Reading a computed binder series against a DUF7674 family protein from Roseateles

Target: MTLIELYNSLRERYPGISQKADGLHTRLWGPPEPDFAYVWFESLAIAINLEMAAEVDPATYKSLLNYLDGALAGGSTELRDCLDAGFMENLFWQIASVKARPYWEITPKRLREFHVAFHGRSPLA

Starting binder: MKRYKMAQFNYKIEDEEKKEELTKALEELVEEKNSEGHSIRASVLGDNADLRNPDGDYLLIFLLVDPDKSDDAEDVIDEIEEFIEEFLQ

This is the structural model for those sequences.
């Protein structure tokens, strides 16, 4: 799976959170475009962080996180780099541990490993 | 698909005049670097209209650098970070 294929499929499968990510992306960079798909994943992470801060039930996003993990198995290097440096580096940013915990507990192991490798700790420490 | 090198910096700055001065200085620096052949986009958010800055006391700085237009996009990002930090001293 390519990064652009993942980008397009997320927008189709998860239109609610994708529209929130689009709003955040648009404020920074203008309307989302395929050429900016890599950048859009930062905005997706921030959109989910805002859901955590608002204490939205993590079950709402469990299937999305599992879908991202599944995409790694057959994904390109670009897709892997984006989920590492674009998405997981930014997920949980500035989120209190008590609000992050329910989301961390349902985050797949491979994705958690990206986060810990970059930050040196989990978001619960 | 174009892969940009990305960076984000967050600075606690309660002085609105200083936020505005840094924003303007950063815009000028980016424009100068782009006139030299780089391709840098910067976005600066300093108000409380953004849910990422609900109290309005941070300046959020986002950079995109086209690695095809810079010999080393990471060095460009480091130069901009150093500029900001010197400005804030």

The site lies mostly on target helices, with a few loop residues alongside. One part is greasy, built from L28, W29, F36, V39, I46 and L50, with L3, I4 and A37 nearby. Charge sits around it: E42, E78 and D81 are acidic, and R27 is basic. The starting minibinder meets this surface with a strand face and its flanking loops. Binder residues M1, Y4, M6, F62 and L64 supply hydrophobic contact. Binder R3 forms a salt bridge with target D81, and D47 forms one with R27. The side chains of binder R41 and S43 hydrogen-bond to the backbone of target W29 and L28, respectively.

All the structures are models, and each effect on binding described here comes from a computed interface score, not an experiment.

1. The first variant combined L51F, R52H and L63V. Against the baseline, it was predicted to tie on affinity, so the baseline stayed as it was. In the binder's loop, L51 had packed on target L50 and R52 on I46, while L63, on a strand, only grazed W29. The variant's own pose was too uncertain to show what replaced these contacts. They were modest to begin with, which may be why little changed.

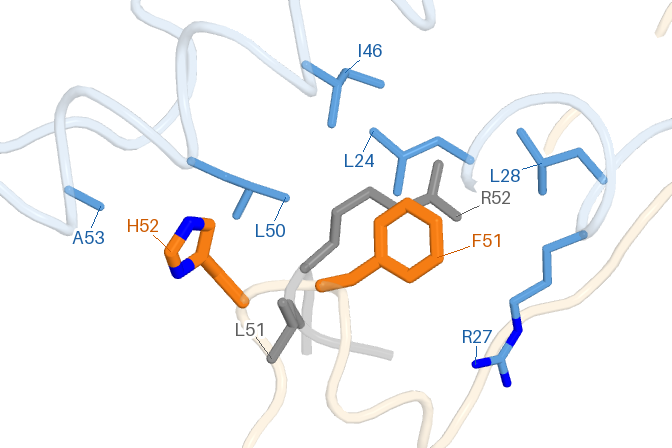
Close-up of L51F and R52H, laid onto the earlier design's pose, near target L24, R27, L28, I46, L50 and A53; the old side chains are gray, the new ones orange and the target's residues blue. Only one of the repeated predictions is pictured each time, with dashes for its possible hydrogen bonds; the description keeps to bonds found in a majority of the models.

2. The next variant carried R41E and F62L, both on strands. Binding after this pair was predicted to be worse than that of the baseline, and neither was kept. R41 had packed on W29 and F36 and hydrogen-bonded through its side chain to the backbone of W29; F62 had packed on L28 and W29. No reliable new pose emerged. One plausible factor is that leucine lacks the aromatic ring that phenylalanine set against W29.

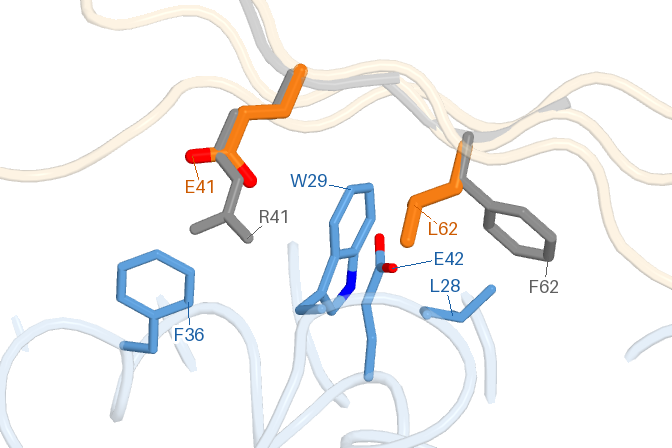
Close-up of R41E and F62L, laid onto the earlier design's pose, near target L28, W29, F36 and E42.

3. Three strand substitutions followed: A42Y, L45K and L64T. Here they were predicted to lower binding, and the baseline was retained. A42 had only brushed W29, but L45 packed on R27 and L28, and L64 on W29, F36 and V39. The new contacts could not be placed with confidence. Lysine and threonine are more polar than the leucines they replaced, probably a poor match for this largely hydrophobic patch.

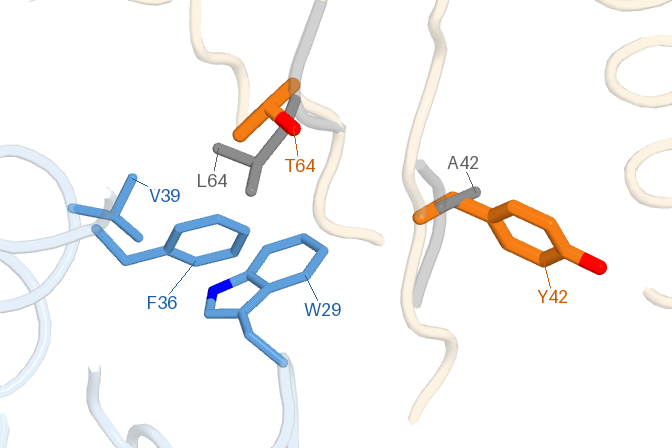
Close-up of A42Y and L64T, laid onto the earlier design's pose, near target W29, F36 and V39.

4. This variant brought in K5R, Q8R and N53D. For it, binding to the target probably improved, and all three substitutions entered the baseline. Q8, on the first strand, had only grazed W93. R8 packed on E89, N90 and W93, formed a salt bridge with E89 and hydrogen-bonded to N90 and to the backbone of E89. Positions 5 and 53 made no steady contact before or after, while the unchanged F62 also reached I46. The new charge pairing at E89 is the likeliest contributor, though the substitutions were not separated.

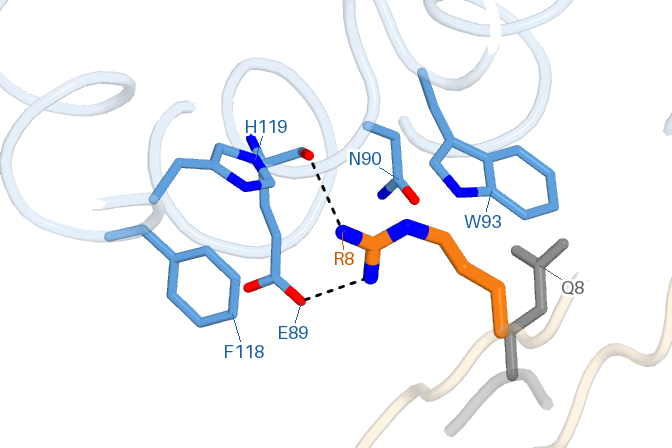
Close-up of Q8R near target E89, N90, W93, F118 and H119.

5. N10Q on the first strand was joined by D50T in a loop. Against the baseline, this variant was predicted to lose on affinity, and it was set aside. N10 had packed on W93 and Q94 and hydrogen-bonded to Q94; D50 had no steady partner. Glutamine keeps the amide group but is longer, which may have upset the fit. With no dependable pose, that remains a guess.

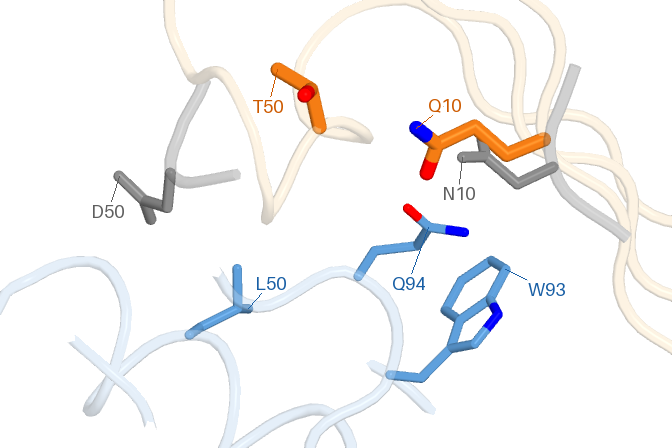
Close-up of N10Q and D50T near target L50, W93 and Q94.

6. R8K, S43L and L63V were made together. Binding after these substitutions was predicted to be far worse than that of the baseline, which was left unchanged. R8 had its salt bridge with E89 and its contacts with N90 and W93. S43 packed on L28 and W29, and its side chain hydrogen-bonded to the backbone of L28. L63 contributed little. The new arrangement was unresolved, but leucine's side chain cannot form a hydrogen bond as serine's did, a probable part of the loss.

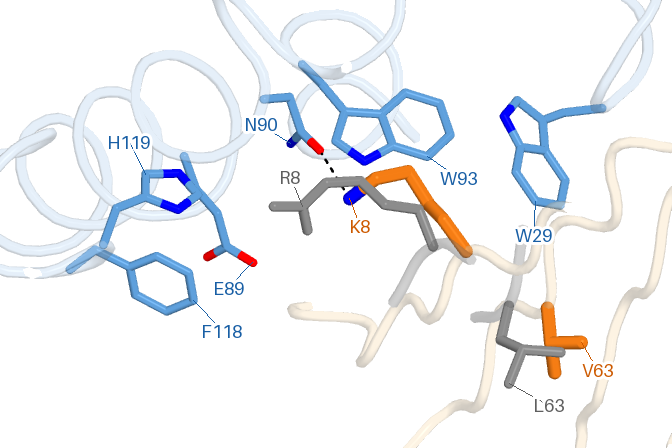
Close-up of R8K and L63V near target W29, E89, N90, W93, F118 and H119.

7. The variant here paired M6R with D50E. The two were predicted to lower binding greatly, and neither was carried forward. M6, on the first strand, had packed on Y38, V39 and E42, whereas D50 had no steady contact. The variant's interface could not be modelled reliably. Arginine's charge was probably costly where methionine had rested on Y38 and V39, even with acidic E42 close by.

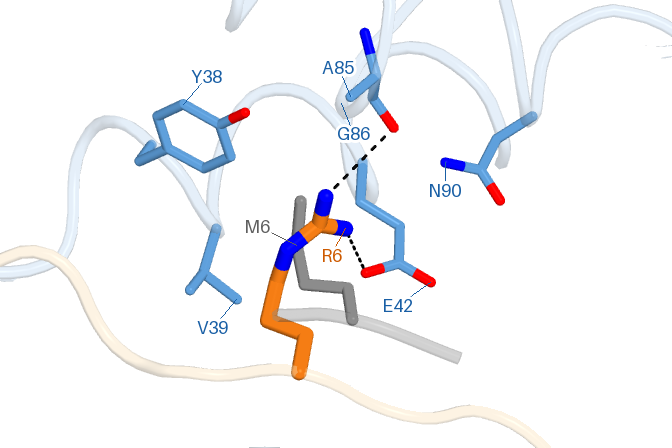
Close-up of M6R near target Y38, V39, E42, A85, G86 and N90.

8. L60D, on a strand, came with S70V in a loop. For this variant, binding to the target probably deteriorated, and the baseline stood. L60 had only skimmed W93 and Q94; D60 skimmed W93 alone. Position 70 touched nothing steadily in either form. The larger change was at the unaltered R8, which lost its salt bridge with E89 and its contacts with N90. That lost charge pairing is a reasonable explanation, although the contacts do not show what caused it.

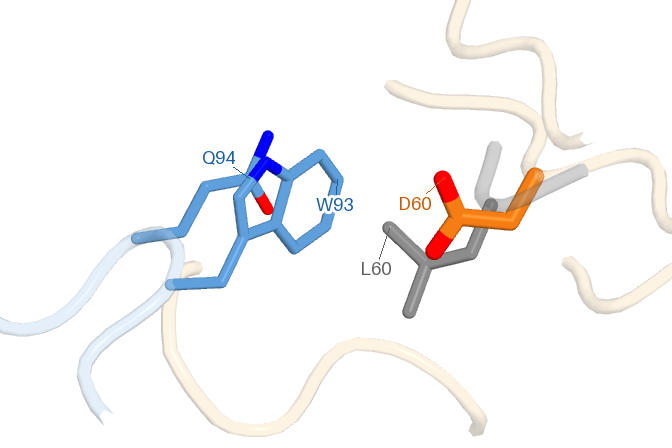
Close-up of L60D near target W93 and Q94.

9. M6L and N10D both altered the first strand. Against the baseline, the variant was predicted to lose on affinity, so M6 and N10 remained. M6 had packed on Y38, V39 and E42, and N10 on W93 and Q94, with a hydrogen bond to Q94. No trustworthy pose showed the replacements. Aspartate would place a negative charge beside the aromatic W93, a possible penalty, but the effect of M6L cannot be separated from it.

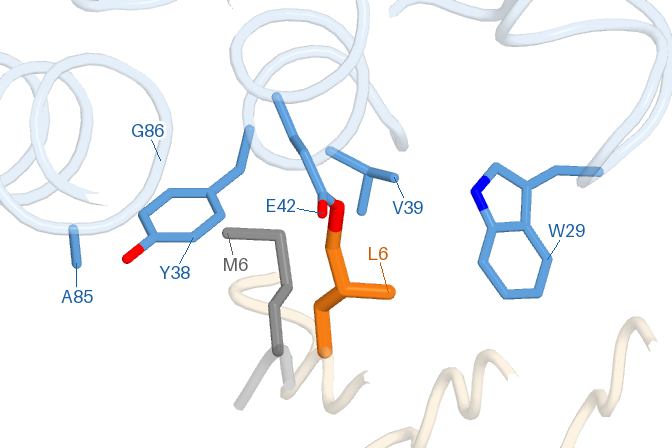
Close-up of M6L near target W29, Y38, V39, E42, A85 and G86.

10. N10L was combined with R52V in a loop. Binding after this pair was predicted to be far better than that of the baseline, and both substitutions were adopted. L10 gave up the hydrogen bond to Q94 but still packed on W93 and Q94. Position 52 made no steady contact before or after. Elsewhere, D50 formed a salt bridge with R27, and R3 packed on E78 rather than D81. A nonpolar side chain probably suits W93 better, though the share owed to R52V is unknown.

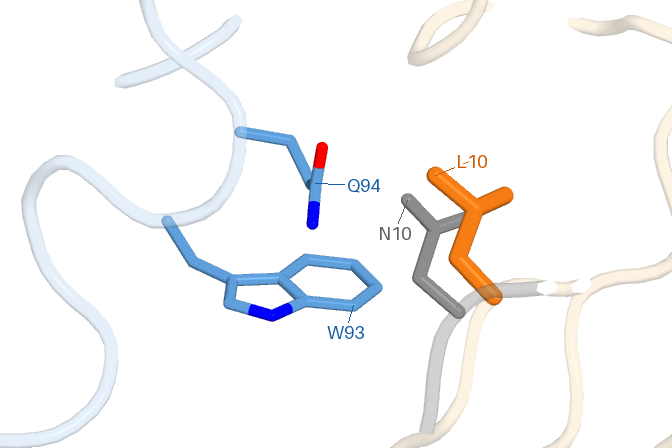
Close-up of N10L near target W93 and Q94.

11. This variant held R3K, R41I and A49Y. Here the trio was predicted to lower binding greatly, and none was retained. K3 kept the salt bridge with D81 and the packing on Y38, but no longer packed on E78. I41 still packed on W29. Y49 gained contact with L24, I46 and L50, yet the salt bridge between binder D50 and target R27 disappeared. Isoleucine's side chain cannot make the hydrogen bond that R41 gave to the backbone of W29, which may account for some of the loss.

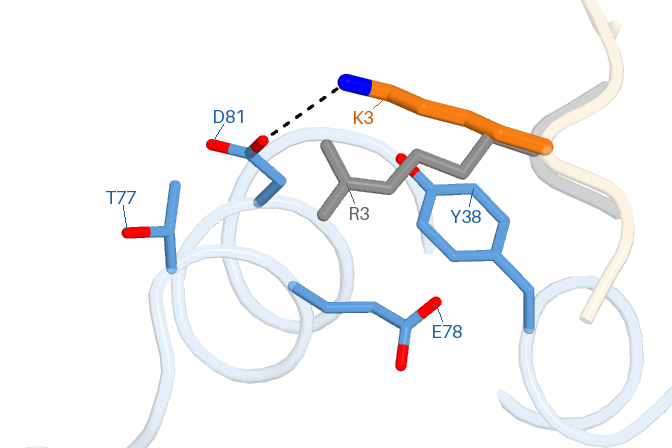
Close-up of R3K near target Y38, T77, E78 and D81.

12. R3Y, R41Y and F62Q were introduced together. For this variant, binding to the target probably deteriorated, and the baseline was kept. Y3 lost the salt bridge with D81, packing instead on F36 with a backbone-to-backbone hydrogen bond to D35. Y41 preserved the side-chain hydrogen bond to the backbone of W29 and added F36. Q62 kept only W29 from a set that had included L28, E42 and I46. Polar glutamine is probably a weak substitute for phenylalanine in that greasy pocket.

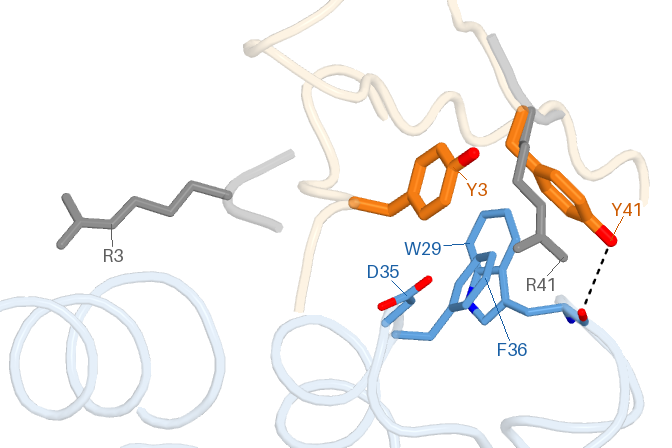
Close-up of R3Y and R41Y, with the old binder laid onto the new pose, near target W29, D35 and F36.

13. Two neighbors on the second strand changed: S43D and L45V. Against the baseline, the variant was predicted to lose heavily on affinity, and it was dropped. S43 had packed on L28 and W29 and hydrogen-bonded to the backbone of L28; L45 had packed on L28. The replacement contacts were not confidently resolved. Valine is smaller than leucine and may cover L28 less well, but S43D could equally be responsible.

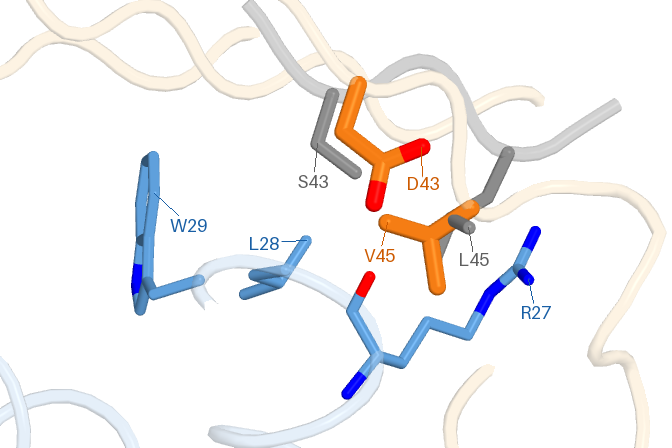
Close-up of S43D and L45V near target R27, L28 and W29.

14. R3Y returned, this time with F62W. Binding after these substitutions was predicted to be far worse than that of the baseline, which was unchanged. Y3 packed on F36 and lost the salt bridge with D81. W62 held L28, W29 and I46 but not E42. Among unaltered residues, M6 lost Y38 and V39, and Y4 lost V39. Neutral tyrosine cannot replace arginine's charge pairing with D81, a likely share of the cost.

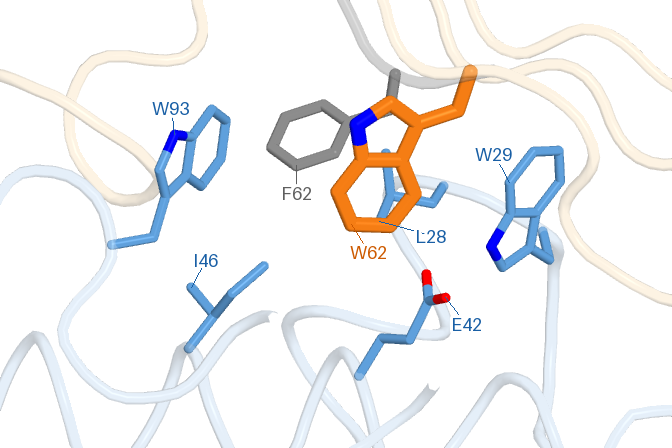
Close-up of F62W near target L28, W29, E42, I46 and W93.

15. R8Q was tested alongside F62L. Here the pair was predicted to lower binding greatly, and neither was accepted. R8 had formed the salt bridge with E89 and packed on E89, N90 and W93, while F62 covered L28, W29, E42 and I46. The variant's pose was not dependable. Glutamine has no charge with which to pair with E89, so that loss probably mattered, with an unknown contribution from F62L.

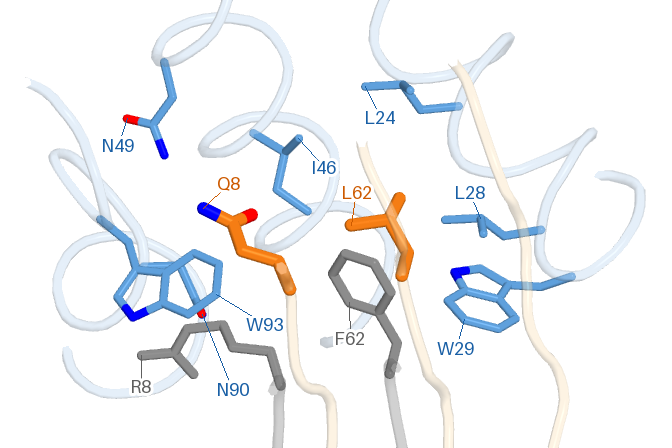
Close-up of R8Q and F62L near target L24, L28, W29, I46, N49, N90 and W93.

16. The next variant contained L45Q, L51R and L63M. For it, binding to the target probably deteriorated sharply, and the baseline persisted. L45 had packed on L28, L51 had lightly touched I46 and L50, and L63 had grazed W29. The new contacts could not be established. Polar glutamine and charged arginine are both likely to be poor company for those hydrophobic target residues.

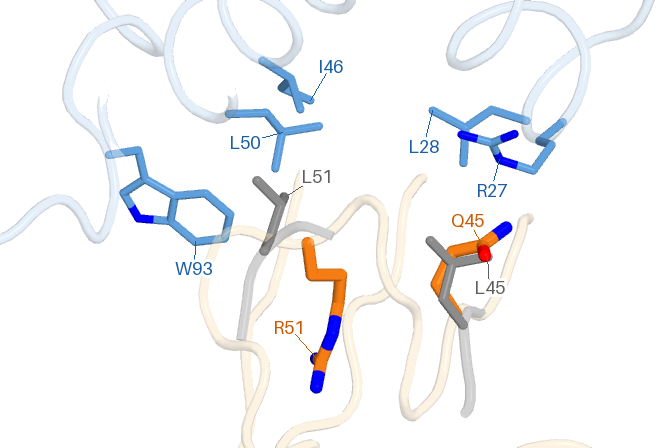
Close-up of L45Q and L51R near target R27, L28, I46, L50 and W93.

17. M6P, A42V and L64A were combined, all on strands. Against the baseline, this variant was predicted to tie on affinity, and none of the three was taken up. P6 kept Y38 but lost V39 and E42; A64 kept W29 but lost V39. V42 grazed W29 just as A42 had. The contacts do not explain why so much lost packing left the prediction level.

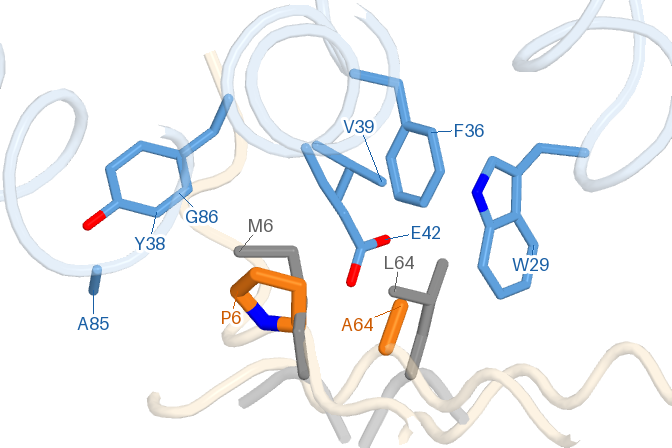
Close-up of M6P and L64A near target W29, F36, Y38, V39, E42, A85 and G86.

18. M1D and R3K altered the loop at the binder's start. Binding after this pair was predicted to be worse than that of the baseline, and both were rejected. M1 had packed on L3, I4, D35, A37, Y38 and E78. D1 instead sat close to E78, while K3 retained the salt bridge with D81. Repulsion between the like charges of D1 and E78 is a likely reason, along with the lost hydrophobic contact.

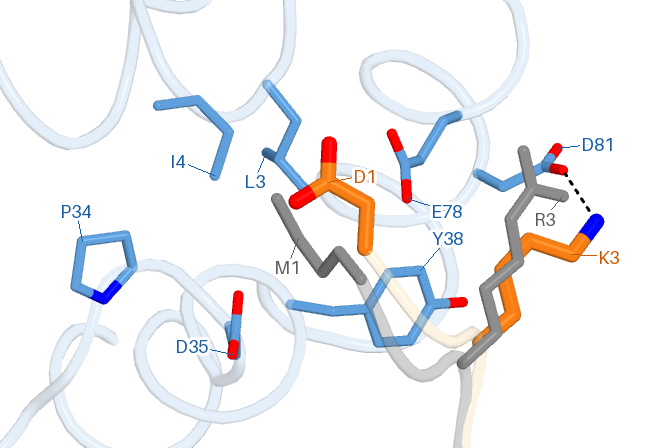
Close-up of M1D and R3K near target L3, I4, P34, D35, Y38, E78 and D81.

19. A42V, on the second strand, was paired with P54K in a loop. Here the two were predicted to raise binding, and both joined the baseline. V42 touched W29 as slightly as A42 had. K54 packed on Q94, where P54 had no steady contact, and the neighboring D53 packed on A53. The added loop contact may have helped, but the role of A42V was not isolated.

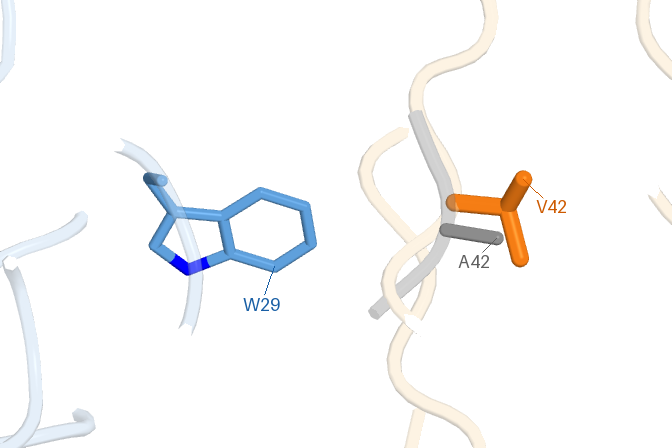
Close-up of A42V near target W29.

This last variant was the best of the series, carrying K5R, Q8R, N10L, A42V, R52V, N53D and P54K. Its binding was predicted to be far better than that of the starting design.

Final binder: MKRYRMARFLYKIEDEEKKEELTKALEELVEEKNSEGHSIRVSVLGDNADLVDKDGDYLLIFLLVDPDKSDDAEDVIDEIEEFIEEFLQ

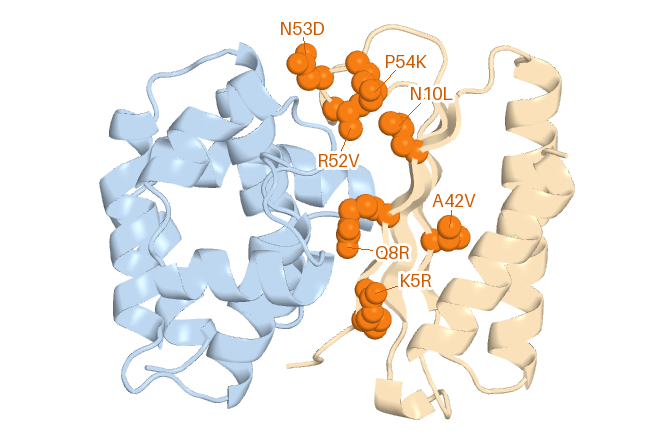
The whole final complex, with the target in pale blue, the binder in pale orange and the side chains that differ from the start as orange spheres.

What this target wants from a binder, as far as the predictions go, is a hydrophobic face with well-placed charges at its edges. Substitutions always came in groups, so these lessons describe tendencies rather than separate effects.

Around L28, W29 and I46, the predictions favor phenylalanine at binder position 62 and leucine at 45. Every variant that replaced either one fared worse, including the one with the larger, still aromatic F62W. Serine at 43 also looks worth keeping, since its side chain hydrogen-bonds to the backbone of L28, and variants with leucine or aspartate there fell far behind. Arginine at 41 was likewise favored over glutamate, isoleucine and tyrosine, though always with other changes present.

Near W93 and Q94, the predictions favor a nonpolar leucine at 10 over asparagine, glutamine or aspartate. Arginine at 8 suits E89 and N90, and even lysine, which keeps the positive charge, appeared in a much weaker variant. At 3, arginine is the safest choice beside E78 and D81. Lysine kept the salt bridge with D81, but both variants containing it lost ground, as did both with tyrosine.

At the binder's start, M1 suits L3, I4 and A37, and a negative charge there risks repulsion from E78. M6 is less clear: variants with arginine or leucine did worse, but one with proline held level. L64 is similarly open, since alanine appeared in that same level variant, while threonine appeared in a weaker one.

The main things to avoid are polar or charged side chains against the L28 and W29 patch, negative charge near E78, and the loss of arginine's pairing with E89 or D81.